The target was the competence protein ComFB from Gammaproteobacteria.

Target sequence: MKLDDDIHNYYEKLTLDHIVELGLDSEKDAEYLADLCCISLNLLPPRYIRYEVDMAFYLPQSERFEMQMKVKEAVARARQFLDSNQ

Starting nanobody, numbered sequentially along its chain: QVQLVESGGGLVQAGGSLRLSCAASGRAISVYNVGWYRQAPGKQRELVAAIIGLRRLKYGDFVKGRFTISRGNAKNTVYLQMNSLSVEDTAVYYCAAGRITDFGPGAVRVDAMDYWGQGTQVTVSS

Predicted complex (target, then binder):
């Protein structure tokens, strides 16, 4: 197993999940969704992890809520930017 | 819902190559975990290759560098390039997509996939 194969940004998971939660996967094309992901992730701080279970067991609920709110805001700002520059 | 339709299967001689395609409709699969699975007669369905999240790749151990999964997001299509095929690769190959609720080993389990194609037969002759 290579070191870089296991390292990923936890905010990627939260962002993609939020996009599907909003139903944007049925409303927007692949180009829009790629731009949305890119802009959203660039608005979020890095949170690299190796193991998802570490987040599940050790992340306090207040920090989990804060991370989710950061994602909600980042996606909303990214949507506003993309929709306004059409 | 997501509909997945596989194509590109068929009969090929050992050592040969095939390229499988999975056309998705209904939703953009670029924001799902996507993968290829296979099932030979009398055996359980097993992972061949998956894209987890945006770009993290996983392959079944039997692949040994012979297969490559890719995704054409503009065409909403998932591909499997299969090289150096052997008789042991004979199976029905299924395309699948799942919600991104897990990036770990569980993300590629058969029961983590929400949408499945009908399958395409690959037969490798000696």
């Amino acid at each position: 197993m290579k070191l870089d194969d296991d390292i990923h940004n936890y905010y990627e998971k939260l962002t993609l999940d939020h996009i599907v939660e909003l139903g944007l996967d049925s409303e927007k094309d692949a180009e829009y969704l790629a731009d949305l992901c890119c802009i959203s992730l660039n608005l979020l701080p890095p949170r690299y992890i190796r193991y998802e279970v570490d987040m599940a067991f050790y992340l306090p609920q207040s920090e989990r809520f804060e991370m989710q709110m950061k994602v909600k805001e980042a996606v909303a700002r990214a949507r506003q930017f993309l929709d306004s520059n059409q | 819902q997501v509909q997945l339709v596989e194509s590109g299967g068929g009969l090929v001689q050992a050592g040969g190559s095939l390229r499988l395609s999975c056309a998705a409709s209904g939703r953009a699969i670029s924001v799902y975990n996507v993968g290829w699975y296979r099932q030979a007669p009398g055996k359980q369905r097993e992972l061949v290759a998956a894209i987890i999240g945006l770009r993290r790749l996983k392959y079944g151990d039997f692949v040994k560098g012979r297969f490559t999964i890719s995704r054409g997001n503009a065409k909403n299509t998932v591909y499997l390039q299969m090289n150096s095929l052997s008789v042991e690769d004979t199976a029905v190959y299924y395309c699948a997509a799942g919600r991104i609720t897990d990036f770990g080993p569980g993300a590629v389990r058969v029961d983590a996939m929400d949408y499945w194609g009908q399958g395409t037969q690959v037969t490798v002759s000696s």

All structures and binding effects described here were computed rather than measured.

## Mutant A28K/R99N/F103Q

The predicted effect of A28K/R99N/F103Q was unfavorable for binding. In the parent, here the starting nanobody, Ala28 formed a backbone-to-backbone hydrogen bond with target Asp25, Arg99 made a salt bridge with target Asp17, and Phe103 lay against target His8, Glu12, Lys13 and Glu52. The mutant could not be placed reliably on the target, and no single replacement could be blamed.

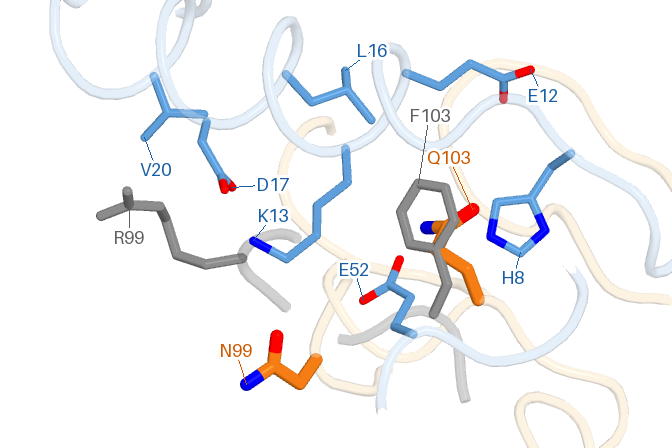
F103Q and R99N near target His8, Glu12, Lys13 and Asp17, with old side chains in gray, new ones in orange and target residues in blue. Throughout, dashed lines are the polar contacts of just the one model drawn; the text goes by what most predictions agree on, which may be fewer bonds.

## Mutant L54K/T101Q/F103Y

For engagement of the target, the computed outcome of L54K/T101Q/F103Y was a loss. Binder Leu54 had rested against target Glu12 and Leu16, while Thr101 only grazed target Lys13. Lysine at 54 and a hydroxyl on the ring at 103 may have made these packing sites too polar, but the mutant's pose was too uncertain to tell.

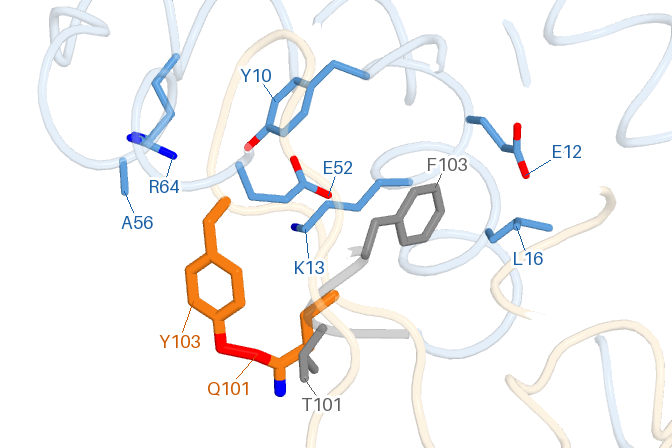
F103Y and T101Q, overlaid on the parent's pose, near target Glu12, Lys13, Leu16 and Glu52.

## Mutant S30W/L54K/G104Y

In this binder, S30W/L54K/G104Y was predicted to hinder binding. Ser30 and Gly104 of the binder had only brushed target Leu33 and Glu52, respectively. Both became bulky aromatics, and no dependable pose emerged. L54K had now appeared in two losing mutants, which made it a suspect without isolating its effect.

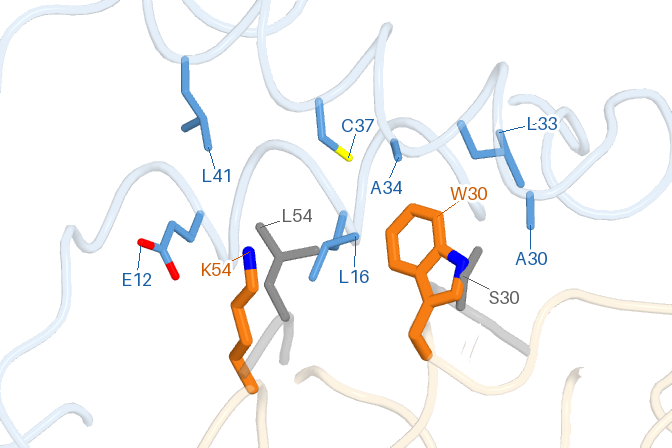
S30W and L54K beside target Glu12, Leu16, Leu33 and Cys37.

## Mutant Y32L

With Y32L, the nanobody was expected to bind less strongly. Its Tyr32, in CDR1, had packed against target Val20 and Asp25 and hydrogen-bonded to the latter. Leucine offered neither an aromatic face nor a side-chain donor, a plausible reason for the loss, although its own contacts could not be modelled with confidence.

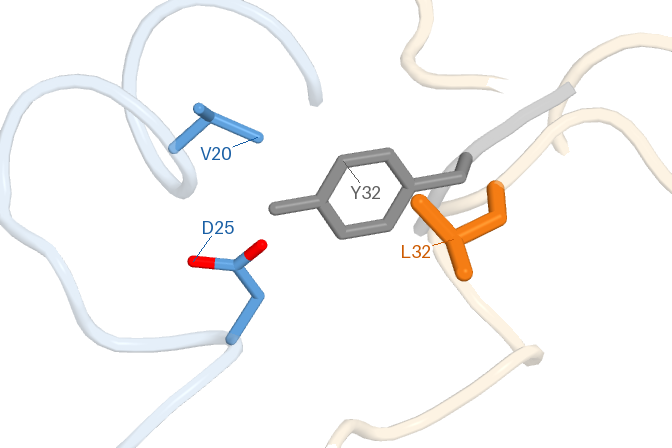
Y32L beside target Val20 and Asp25.

## Mutant I100L

Compared with the parent, I100L was predicted to bind about equally well, and it was not retained. Ile100, in the binder's CDR3, had contacted target Lys13 and Leu16, whereas leucine kept only Leu16. Binder Arg56 gained packing against target His8, perhaps offsetting the difference.

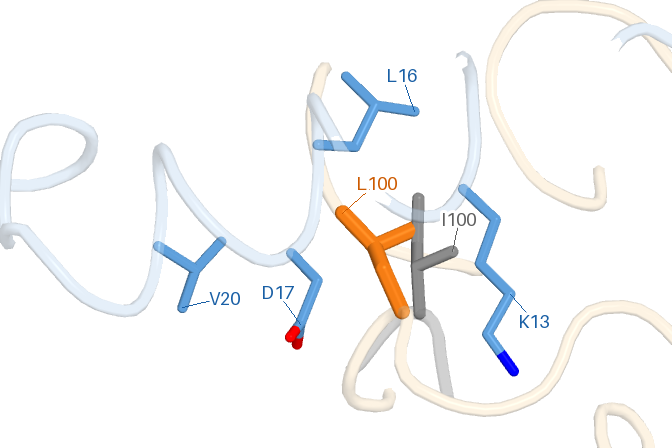
I100L near target Lys13, Leu16, Asp17 and Val20.

## Mutant I100V

In the I100V mutant, the binder's modelled hold on the target was stronger. Valine preserved the packing on target Lys13 and Leu16. Binder Arg99 gained a hydrogen bond to the backbone of target Asp17, and Arg56 again reached target His8. Unlike leucine, valine kept isoleucine's β-branch, and its smaller size may have let the loop settle better. This mutant became the parent.

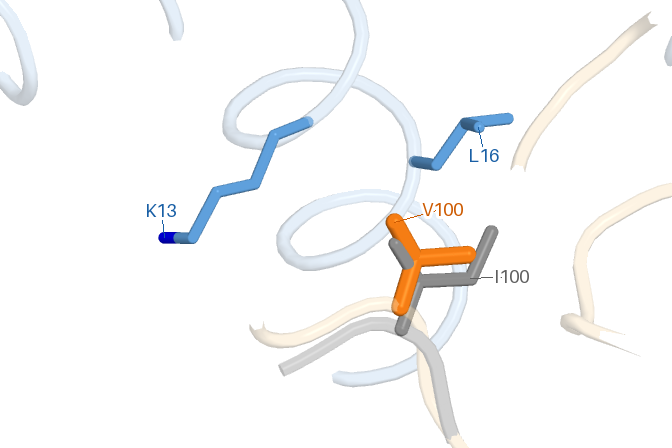
I100V beside target Lys13 and Leu16.

## Mutant D102K

The computed effect of D102K was roughly neutral for binding. Binder Asp102 had sat close to the like charge of target Glu52, but lysine found no steady partner there. The binder's backbone gained a hydrogen bond from Gly104 to Glu52 and lost one from Thr101 to target Lys13. These changes may have cancelled, and the parent kept its aspartate.

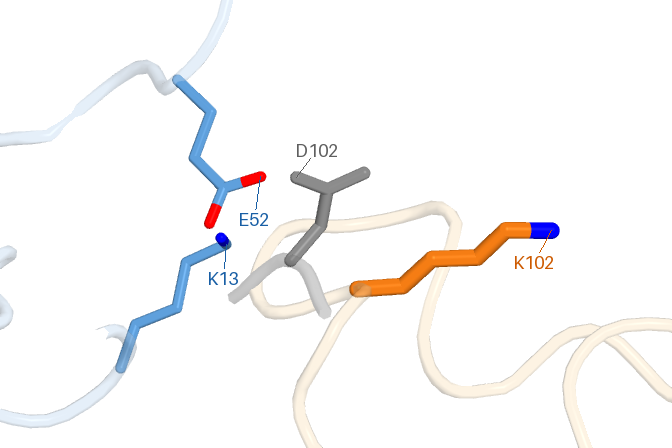
D102K near target Lys13 and Glu52.

## Mutant A28H/V31I/Y32A

The outcome of A28H/V31I/Y32A was a large loss in predicted engagement. The three CDR1 residues had together covered target Leu16, Val20, Asp25 and Leu33, and the mutant had no well-defined pose. Removing the tyrosine probably contributed, given the result with Y32L, though added bulk at binder positions 28 and 31 may also have mattered.

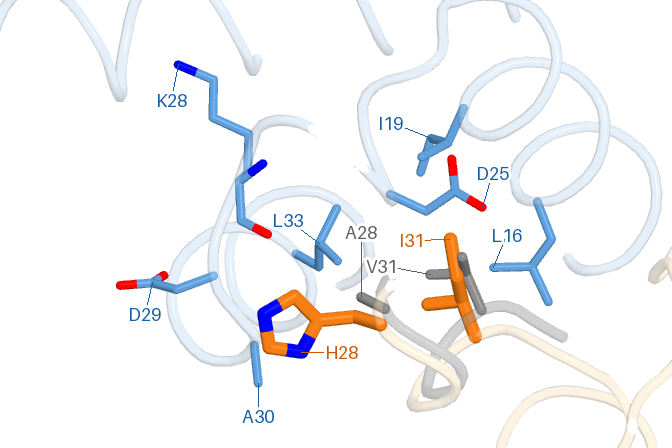
V31I and A28H near target Leu16, Ile19, Asp25 and Leu33.

## Mutant V31A

For this nanobody, V31A hindered binding in the prediction. Binder Val31 had packed into a hydrophobic patch formed by target Leu16, Val20 and Leu33. Alanine made only glancing contact with target Leu16, Val20 and Asp25, suggesting that a methyl group was too short to fill the site.

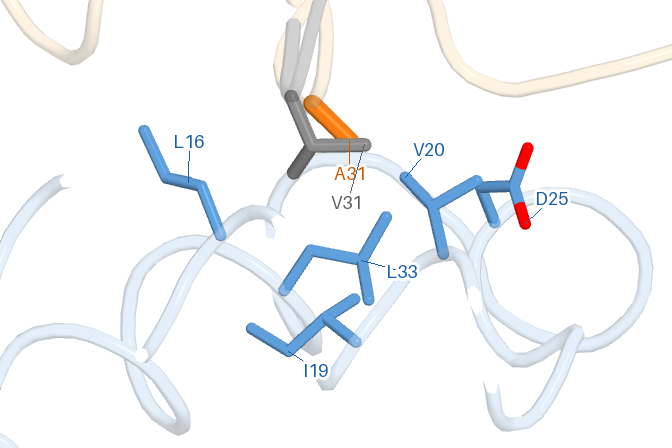
V31A among target Leu16, Ile19, Val20, Asp25 and Leu33.

## Mutant G26P/Y32W/F103L

Once altered by G26P/Y32W/F103L, the binder was expected to bind more strongly. Its Trp32 kept the packing on target Val20 and the hydrogen bond to Asp25, consistent with indole supplying both a ring and a donor. Leu103 covered target His8, Glu12 and Lys13 as phenylalanine had.

Binder Pro26 scarcely met target Asp25, but neighboring Arg27 traded its packing on target Ser26 for hydrogen bonds to that residue and to the Val20 backbone. Proline may have stiffened CDR1, although the credit could not be divided. All three replacements passed into the parent.

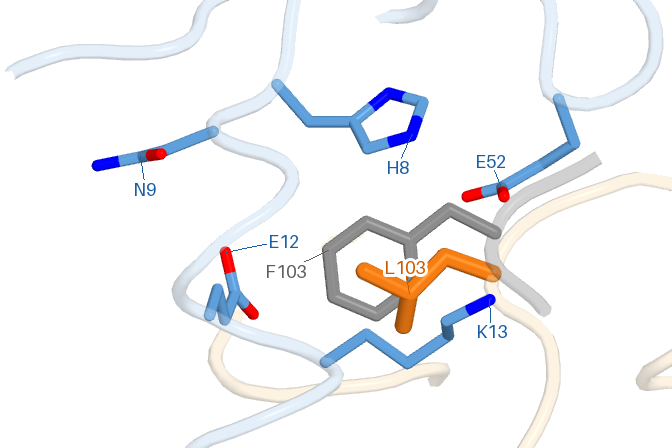
F103L beside target His8, Asn9, Glu12, Lys13 and Glu52.

## Mutant A28S

Against the new parent, A28S was computed to bind far worse. Serine lost the backbone hydrogen bond and close packing that alanine had made with target Asp25, and binder Arg27 lost its bond to the target Val20 backbone. A new salt bridge between binder Lys58 and target Asp6 did not compensate. The added hydroxyl apparently disturbed a closely fitted stretch of CDR1.

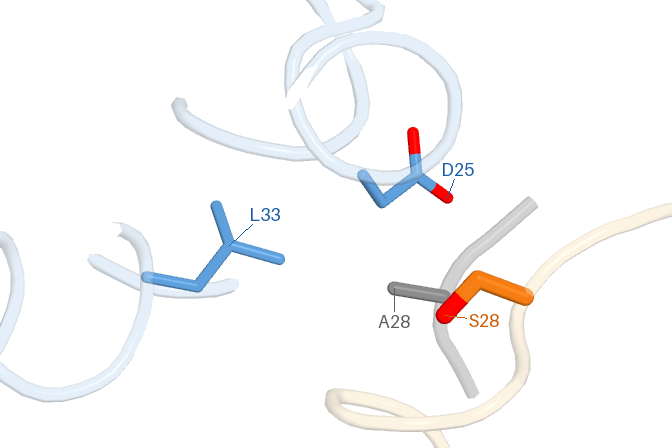
A28S near target Asp25 and Leu33.

## Mutant S30I

With S30I, the binder's predicted grip on the target was stronger. Where serine had hardly reached target Leu33, isoleucine packed against Ala30, Leu33 and Ala34 of a target helix, probably burying nonpolar surface that had gone unused. Binder Leu54 also reached target Cys37 and Lys58 paired with target Asp6, while Arg99 lost its bond to the target Asp17 backbone. The replacement was carried forward.

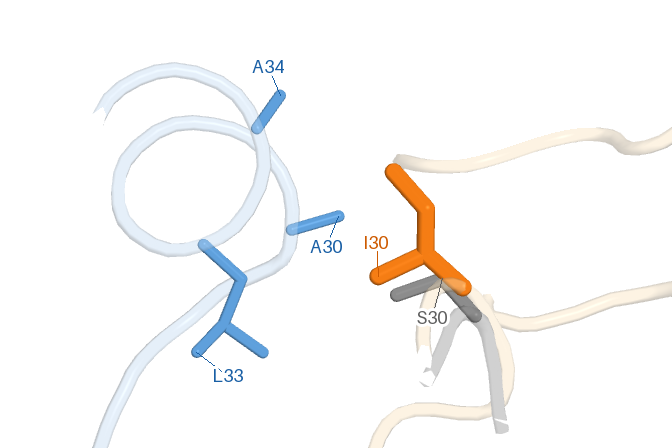
Binder replacement S30I beside target Ala30, Leu33 and Ala34.

## Mutant G104H

The modelled effect of G104H on binding was unfavorable. Binder Gly104 had lightly touched target His8, Arg50 and Glu52, and the larger histidine merely skimmed Glu52. The binder regained the Thr101 backbone bond to target Lys13 but lost the Lys58 salt bridge to target Asp6. Glycine's flexibility may have suited this part of CDR3.

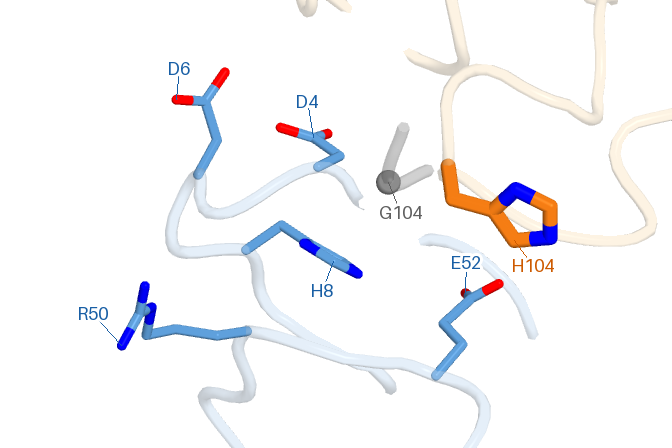
G104H near target Asp6, His8, Arg50 and Glu52.

## Mutant A28P

For target engagement, A28P brought a large predicted loss. Proline packed more widely than alanine, against target Asp25, Asp29, Ala30 and Leu33, but the backbone hydrogen bond to Asp25 disappeared, plausibly because proline has no amide hydrogen to donate. Binder Arg27 also lost its packing on Asp25 and its hydrogen bonds to target Val20 and Ser26. Broader contact seemed a poor exchange for these directional bonds.

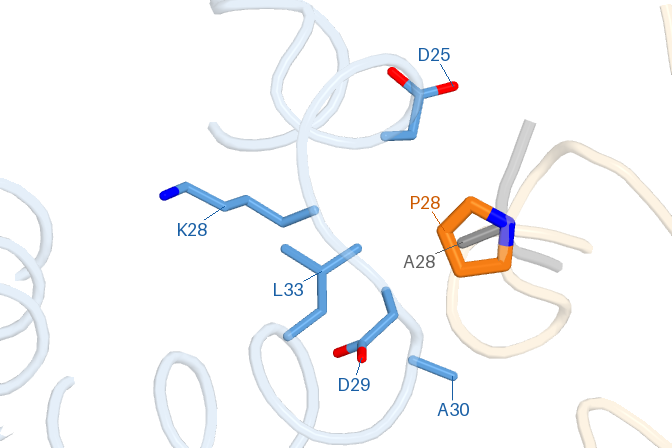
A28P near target Asp25, Asp29, Ala30 and Leu33.

## Mutant D102Y

In this binder, D102Y was computed to impair binding. The parent's Asp102 packed against target Glu52 despite their like charges, whereas tyrosine made only marginal contact. Neither lysine nor tyrosine had improved on aspartate, so the apparent repulsion may have cost little.

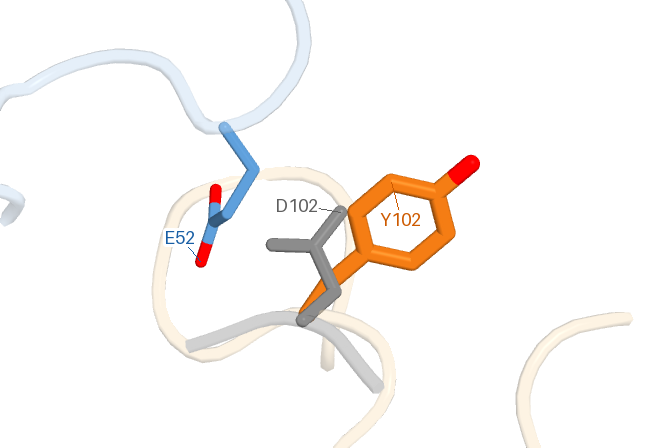
D102Y beside target Glu52.

## Mutant R27E/R56G/P105I

Carrying R27E/R56G/P105I, the nanobody was predicted to bind much less strongly. Its Arg27 had formed a salt bridge with target Asp25, Arg56 had bonded to the backbone of target Asp5 and leaned on Asp6, and Pro105 had packed against target Asp6 and Tyr51. No trustworthy pose remained. Losing positive charge beside acidic target residues was a likely cause, but the three effects could not be separated.

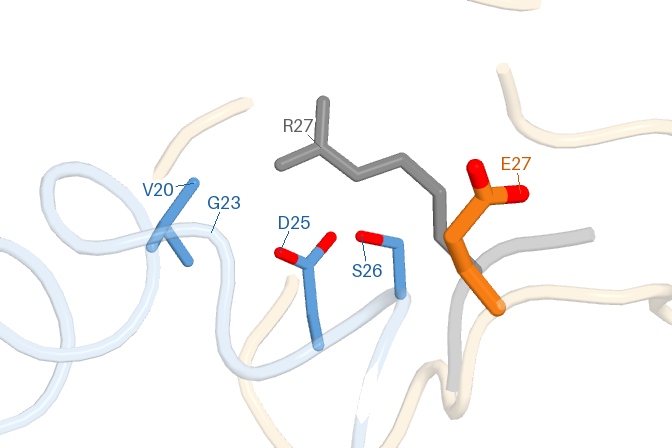
R27E near target Val20, Gly23, Asp25 and Ser26.

## Mutant A28N/I30W/G53I

Relative to the parent, A28N/I30W/G53I was expected to bind far worse. Binder Asn28 kept the backbone bond to target Asp25, Trp30 lay on target Leu33, Ala34 and Cys37, and Ile53 packed against target Glu12. However, binder Leu54 lost its packing and backbone bond to Glu12, and Val31 exchanged target Ile19 for Leu33. The larger residues may have displaced their neighbors, though the contacts did not fully explain so large a loss.

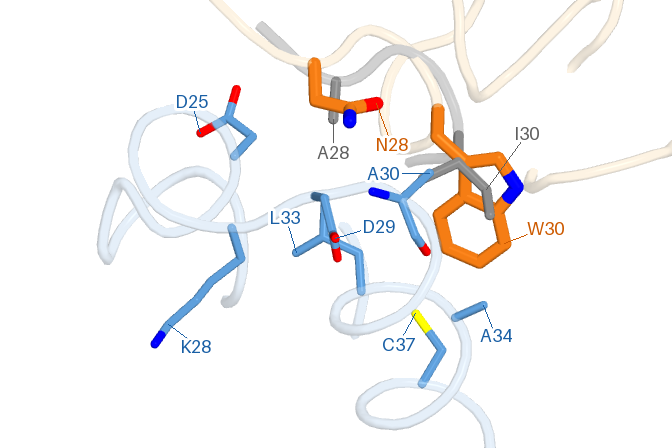
A28N and I30W near target Asp25, Ala30, Leu33, Ala34 and Cys37.

## Mutant A28S/V31I/G104S

In the A28S/V31I/G104S mutant, the computed hold on the target was much weaker. Binder Val31 had fitted against target Leu16, Ile19, Val20 and Asp25, while Gly104 made only light contact. The new contacts could not be assigned reliably. A28S had been severely damaging alone and could account for the result, leaving the other two effects unknown.

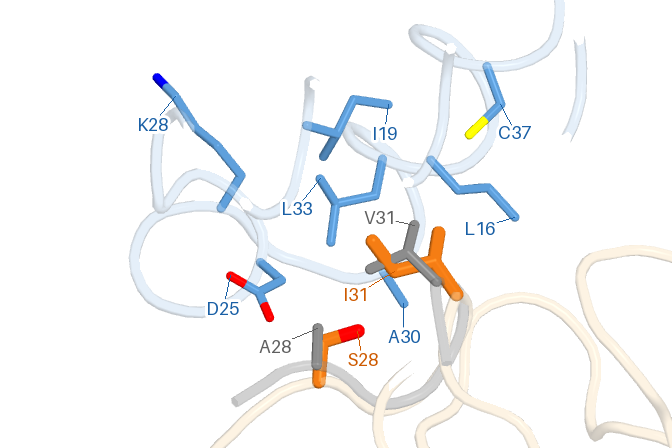
V31I and A28S near target Leu16, Ile19, Asp25 and Leu33.

## Mutant R27E

The predicted effect of R27E alone was strongly unfavorable. Binder Arg27 had combined its salt bridge to target Asp25 with hydrogen bonds to target Ser26 and the Val20 backbone. Glutamate could not donate such bonds and would probably repel Asp25, and the mutant yielded no convincing pose. This reversal could thus have sufficed for the loss in R27E/R56G/P105I.

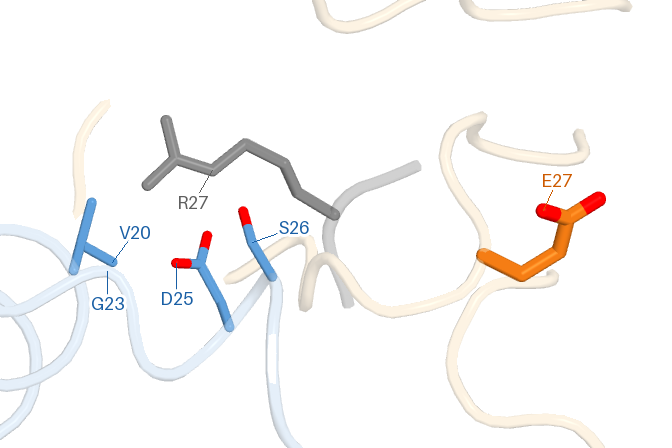
R27E, overlaid on the parent's pose, near target Val20, Gly23, Asp25 and Ser26.

## The resulting design

The best design carried G26P/S30I/Y32W/I100V/F103L. It was predicted to bind far better than the starting nanobody, and its interface was modelled with confidence.

Final sequence: QVQLVESGGGLVQAGGSLRLSCAASPRAIIVWNVGWYRQAPGKQRELVAAIIGLRRLKYGDFVKGRFTISRGNAKNTVYLQMNSLSVEDTAVYYCAAGRVTDLGPGAVRVDAMDYWGQGTQVTVSS

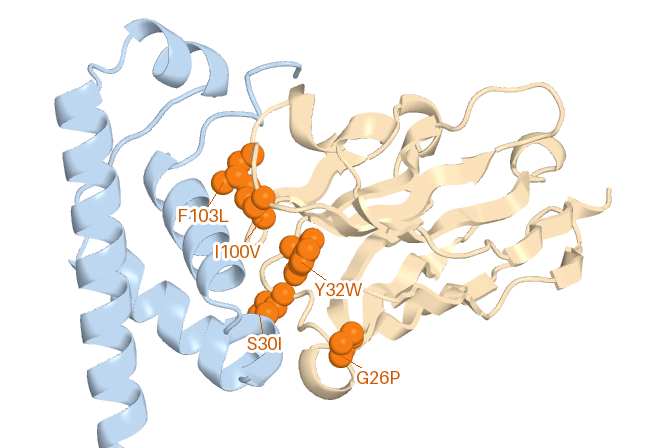
The whole final complex, with the target in pale blue, the binder in pale orange and side chains that differ from the start as orange spheres.

## What the target asked of a binder

The predictions favored a CDR1 fitted closely around target Asp25. This meant arginine at binder position 27 for charge and hydrogen bonding, alanine at 28 with its backbone free to bond, and an aromatic donor at 32. Branched hydrophobic side chains suited the adjacent helical surface, with binder Ile30 on target Ala30, Leu33 and Ala34, and binder Val31 on target Leu16, Ile19 and Val20.

In CDR3, valine was preferred at 100, against target Lys13 and Leu16. Binder Leu54, Leu103 and Pro105 supplied further packing, while Arg56, Lys58 and Arg99 met target Asp5, Asp6 and Asp17, respectively, although none of these six positions was tested alone.

The predictions argued most strongly against an acid at binder position 27 and against serine or proline at 28. They also disfavored alanine at 31, leucine at 32, tyrosine at 102 and histidine at 104. Among single replacements, added bulk was favored only at position 30, where it covered nonpolar target surface and left the bonds around Asp25 intact.